# Nanobody designs against an Agarivorans DUF3806 protein

The target is a DUF3806 domain-containing protein from Agarivorans.

Target sequence: MDAKEFTELMQNSAKDAVLFAKEEYQIELDFSLNSIADIDKIIAQLSIQALDDKALFTYSFLLGSYLGEVYIQSYNGHWLYEEETEDEPPQTFVVDGDKTFAFPSKIYHSLVGTEEHSINEYFEKIAEQTSVQ

Starting nanobody, numbered sequentially rather than by an antibody scheme: QVQLAESGGGLVQPGGSLRLSCSASGGDSTIYIMGWYRQAPGKQRELVASIYIAFTRKTNYADSVKGRFTISRDNVEKRVYLEMNNLKPEDTAVYYCNADTPLRDYWGQGTQVTVSS

Predicted starting complex, target first:
Amino acid sequence: MDAKEFTELMQNSAKDAVLFAKEEYQIELDFSLNSIADIDKIIAQLSIQALDDKALFTYSFLLGSYLGEVYIQSYNGHWLYEEETEDEPPQTFVVDGDKTFAFPSKIYHSLVGTEEHSINEYFEKIAEQTSVQ
Amino acid sequence: QVQLAESGGGLVQPGGSLRLSCSASGGDSTIYIMGWYRQAPGKQRELVASIYIAFTRKTNYADSVKGRFTISRDNVEKRVYLEMNNLKPEDTAVYYCNADTPLRDYWGQGTQVTVSS
Repeated sequence: MDAKEFTELMQNSAKDAVLFAKEEYQIELDFSLNSIADIDKIIAQLSIQALDDKALFTYSFLLGSYLGEVYIQSYNGHWLYEEETEDEPPQTFVVDGDKTFAFPSKIYHSLVGTEEHSINEYFEKIAEQTSVQ
Repeated sequence: QVQLAESGGGLVQPGGSLRLSCSASGGDSTIYIMGWYRQAPGKQRELVASIYIAFTRKTNYADSVKGRFTISRDNVEKRVYLEMNNLKPEDTAVYYCNADTPLRDYWGQGTQVTVSS
């Protein structure tokens, strides 16, 4: 999959997240930094459910694509897909200069309860680091 | 709405081969996974094979078809294939194409596969 196709896939997935939040939780996502707190609300609701691997994959990329689009619209950057290597699985990143963000992975760990900080706290840290530029 | 079009079913002798095809069109939701399920009379629908369309190329197979069936996808289009080799009478079923999106699952109308001497 080339870079243009991957970017379109991630952008379309982020639009699906807006529809999902509205239909399932009556939450209006608007791609603003302020909306990131609403992602934590959605994660809390999903975490109540018994999520199998298919659901974890789906929600990780659904919500992770949204986070990446919020980042790109608020700051800068682009989507990067890294193919599988002998030592690593395929990965999805937002790249902004020297910064690399694995938003789908961040969502995954939040859903399974292995993440110490909320998504909103994570974005607050990003804002502190980006404003130093 | 996503629409699924299946083809390639039919009647074949034991040990024979068939190739099923499914194409996805329409809809405004991202398809993450496509696959094939089958249902024999009086039995529950069961997974045969699935393939990730987005983000990875991982495949899954039911134990009963490993080594005989191969799922693959078109690199450019939302289309998947099921190559079925060394077919057995127990493979007789209606085979359904499935597409998974974040909002809902989509199903084809099904194609009959009959393995009989």

All structures and binding effects described here are inferred by computation, not measured.

## The CDR2 and CDR3 hydrophobic contacts

The first design carries F55V, and computed binding stays about level. In CDR2, the binder's F55 lies against target L9, M10, F57 and F61. Valine keeps only F61 of these, but meets target Y81 and hydrogen-bonds to it through the backbone, which may offset the loss. The starting design remains the current lead.

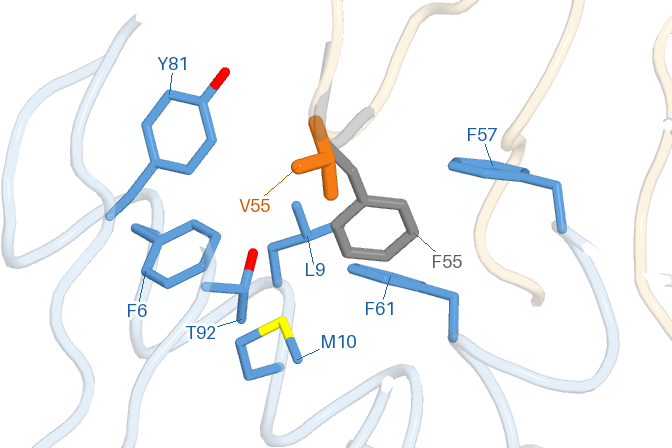
F55V near target L9, M10, F57, F61 and Y81, with the old side chain gray, the new one orange and target residues blue. Here and below, any dashes link polar atoms that lie close in one sampled model; the discussion ignores those that don't recur across predictions.

With L103Y in CDR3, computed binding goes down. Leucine rests on target F20, whereas the tyrosine design cannot be placed reliably. A larger, more polar ring may fit this spot poorly, and L103 stays.

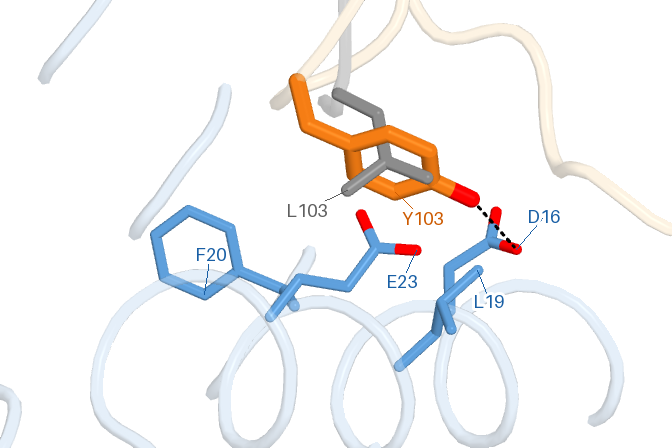
L103Y beside target D16, L19, F20 and E23.

## CDR1 and the neighboring CDR2 loop

D28E leaves computed binding essentially unchanged. Either acid at this CDR1 position only grazes target D16, so the extra length probably matters little. A hydrogen bond appears between binder D100 and target T58, but the mutation is not kept.

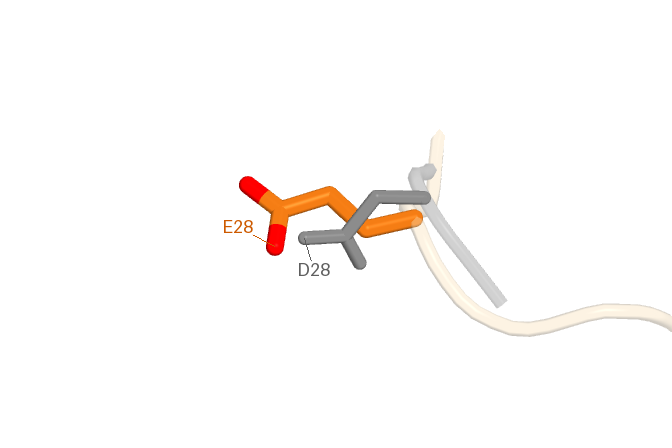
D28E, with no target residue near enough to draw.

Computed binding goes down with T30I. The binder's T30 hydrogen-bonds to target D16 through both its backbone and its side chain, while the isoleucine design has no dependable pose. The lost hydroxyl or the added bulk could be responsible, and the mutation is dropped.

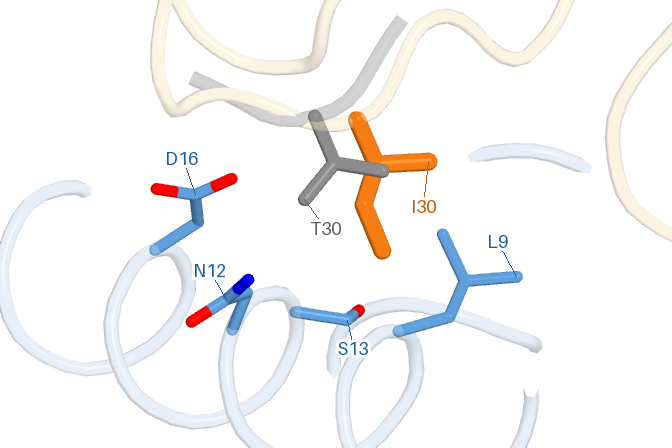
T30I near target L9, N12, S13 and D16.

I33V sends computed binding up and becomes the current lead. This CDR1 side chain touches target K54 before and after, and the differences lie elsewhere. Binder Y32 gains target F61, binder I53 takes over target L9 from binder A54, and binder F55 trades target M10 for Y81. Binder R104 loses its salt bridge to target E23. Trimming one carbon may let the loops settle differently.

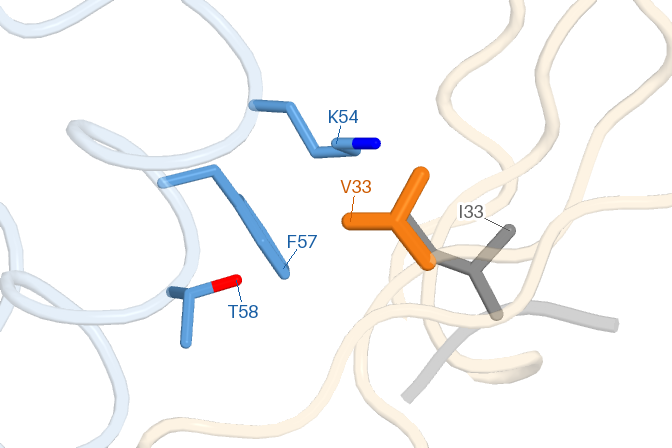
I33V beside target K54, F57 and T58.

On adding I53D, computed binding goes down sharply. In CDR2, I53 sits against target L9, F57 and F61, and with aspartate no trustworthy pose emerges. A charge on that hydrophobic patch would probably shed its water without finding a partner. The current lead keeps I53.

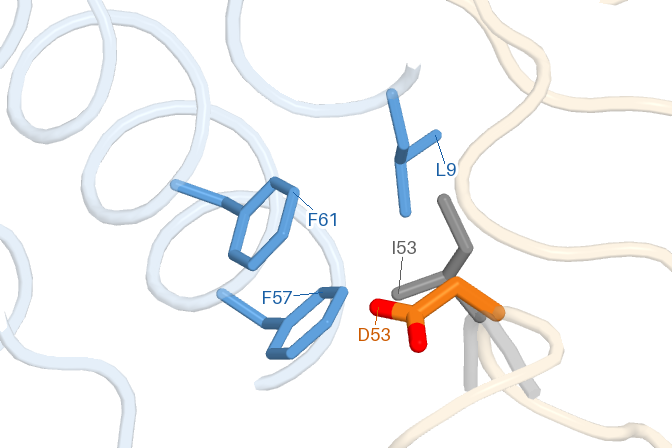
I53D with target L9, F57 and F61.

The next design is T30V+Y32H, and computed binding goes up. V30 gives up the side-chain hydrogen bond to target D16, keeps the backbone one, and nestles against target L9, N12 and S13. The hydroxyl thus looks dispensable, which points to bulk as isoleucine's problem. Binder Y32 hydrogen-bonds to target S13 and D16 and touches S13, T58, F61 and L62, whereas H32 retains only T58.

Elsewhere, binder F55 swaps target Y81 for M10, binder I53 leaves target L9, and binder D100 loses its close packing with target K54. Neither mutation can be credited alone, and both enter the current lead.

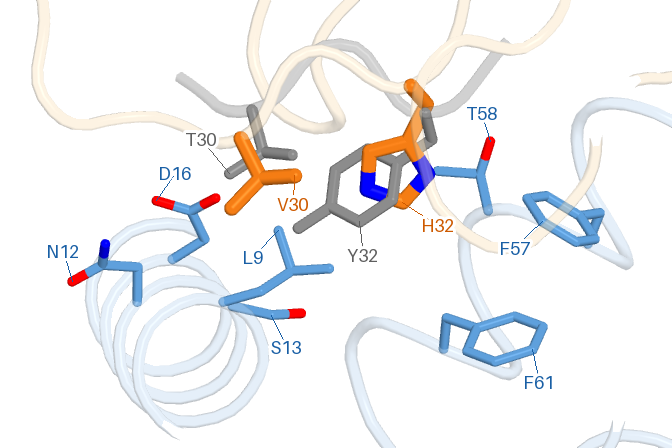
T30V+Y32H among target L9, N12, S13, D16, T58 and F61.

F55Y brings computed binding down. Tyrosine keeps the ring's contacts with target L9, M10, F57 and F61, and adds a hydrogen bond to target S13 and a backbone one to target Y81. These contacts do not explain the decline, and the current lead stands.

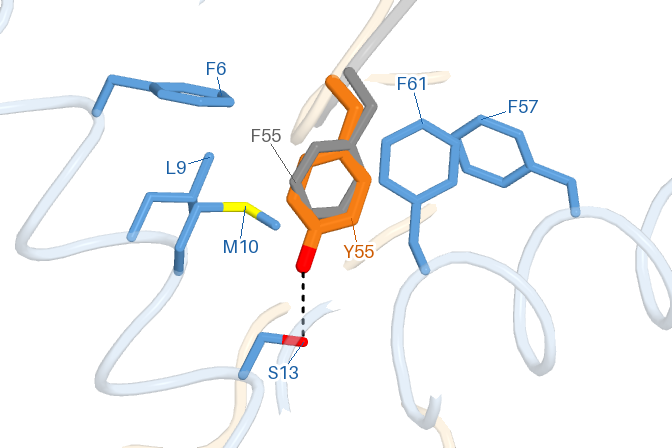
F55Y near target L9, M10, S13, F57 and F61.

Computed binding holds steady with D28T. Aspartate skims target D16, and threonine only brushes target N12 and D16, suggesting that the charge at this edge is unimportant. D28 stays.

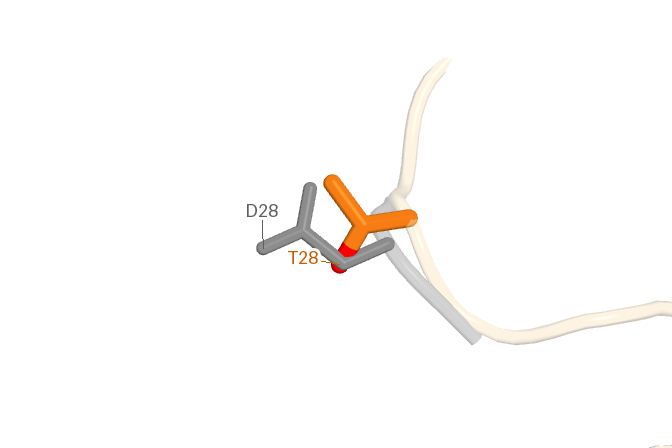
D28T, shown without target residues because none lies close enough.

## Around target F57 and F61

With A54V+F55Y, computed binding goes up, and the pair joins the current lead. Binder A54 hardly reaches target F57, while V54 presses against target F61. The ring at binder position 55 keeps target F57 and F61 but moves from L9 and M10 to S60 and P104. Binder H32 gains target F61, binder Y52 gains target K54, and binder R57 hydrogen-bonds to target Y81.

Since F55Y alone lowers computed binding in the same background, its effect appears to depend on its neighbor. Valine may steer the ring to a new site, although A54V is not tested by itself.

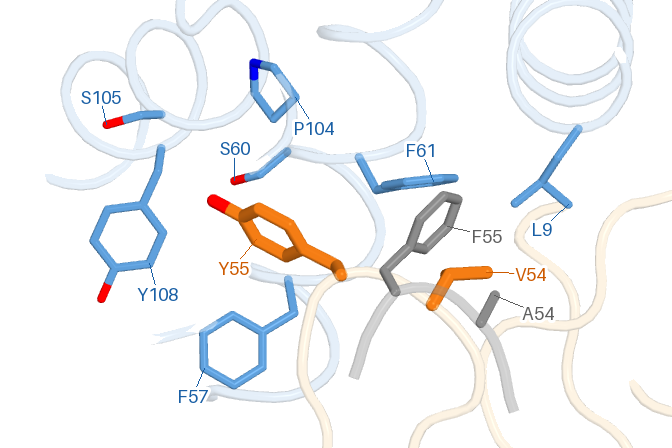
A54V+F55Y with target L9, F57, S60, F61 and P104.

The reversion H32Y drives computed binding far down and is discarded. Both rings touch target T58 and F61, and tyrosine adds a hydrogen bond to target S13. However, binder Y55 loses target S60 and P104, and its backbone bonds to target Y81 in place of binder R57. The larger ring seems to disturb the CDR2 arrangement, which argues for histidine in this background.

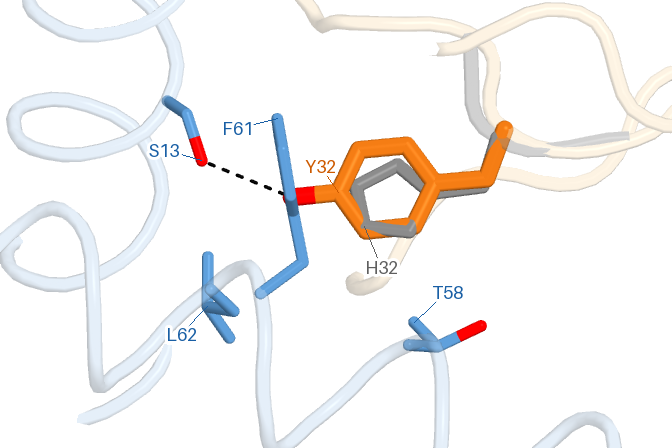
H32Y beside target S13, T58, F61 and L62.

Y52F+Y55F removes both CDR2 tyrosine hydroxyls, and computed binding goes down. Binder F52 still meets target K54 and F57, and binder F55 still meets target F57, S60, F61 and P104. The unchanged contacts offer no explanation and single out neither mutation. Both tyrosines stay.

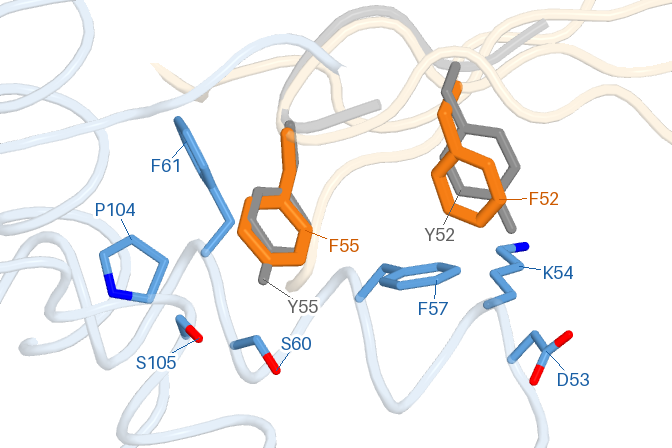
Y52F+Y55F near target K54, F57, S60, F61 and P104.

For V30R+Y55W, computed binding goes down steeply. In the current lead, V30 fits against target L9, N12 and S13, and Y55 against target F57, S60, F61 and P104. The new design yields no reliable pose. Either larger side chain might crowd its site, and neither is kept.

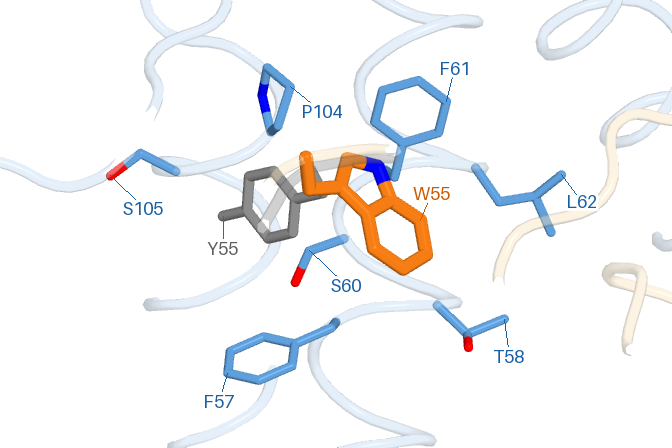
Y55W, overlaid on the earlier design's pose, with target F57, S60, F61 and P104.

## CDR3 along target K54, T58 and L62

D100Y takes computed binding up and is carried forward. Aspartate contacts target K54 and forms a salt bridge with it. Tyrosine gives up the charge pairing but lies against both target K54 and T58. A ring along the lysine's hydrocarbon stem may be worth more here than the salt bridge.

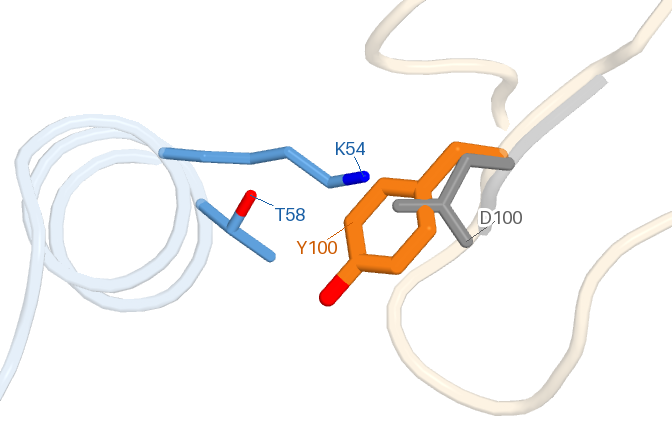
D100Y beside target K54 and T58.

With Y55F+P102L, computed binding goes down markedly, and the current lead is unchanged. Binder F55 keeps the tyrosine's contacts. Binder P102 rests on target T58 and L62, whereas L102 reaches target F20, Y59 and L62, and binder L103 loses target L19 and F20. Replacing the rigid proline may reshape CDR3 and displace its neighbor, though Y55F could also contribute.

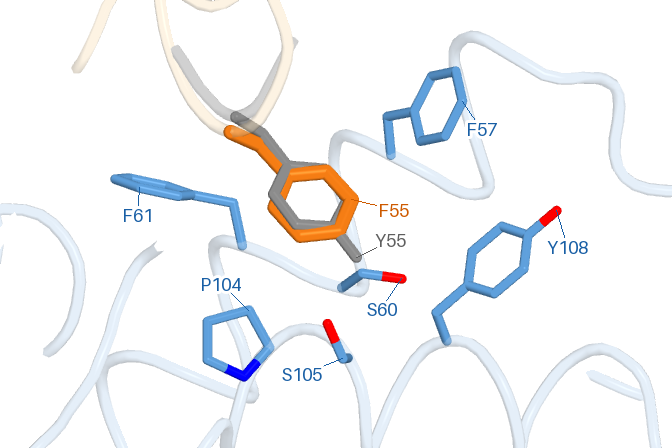
Y55F among target F57, S60, F61, P104, S105 and Y108.

## The whole interface

The best design is T30V+Y32H+I33V+A54V+F55Y+D100Y. Its computed binding is far above that of the start, and its interface is predicted with confidence.

Final sequence: QVQLAESGGGLVQPGGSLRLSCSASGGDSVIHVMGWYRQAPGKQRELVASIYIVYTRKTNYADSVKGRFTISRDNVEKRVYLEMNNLKPEDTAVYYCNAYTPLRDYWGQGTQVTVSS

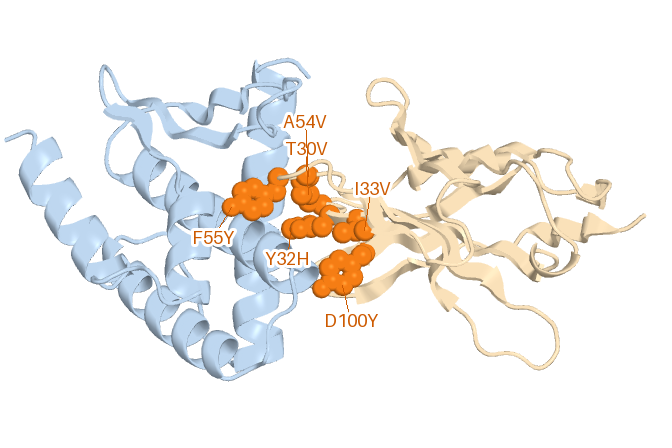
The final complex, with the target pale blue, the binder pale orange and side chains that differ from the start as orange spheres.

The predictions favor a binder that covers target F57 and F61 with hydrophobic and aromatic CDR2 side chains: Y52, and V54 paired with Y55, which also reaches target S60 and P104. Binder T56 and K58 add to the cover of target F57, and binder R57 hydrogen-bonds to target Y81.

In CDR1 they favor compact residues: V30 with its backbone bond to target D16, H32 against target T58 and F61, and V33 against target K54. Binder position 28 tolerates both substitutions tried. In CDR3 they favor an aromatic Y100 over target K54 and T58, P102 against target T58 and L62, and L103 against target L19 and F20. Alongside, binder R104 forms a salt bridge with target E23.

The predictions argue against aspartate at binder position 53, isoleucine at 30, tyrosine at 103, Y55 without V54, and a return to Y32 once that pair is present. They also disfavor V30R+Y55W, Y52F+Y55F and Y55F+P102L as pairs. On this surface, side chains that fit together appear to do more for computed binding than extra hydrogen bonds.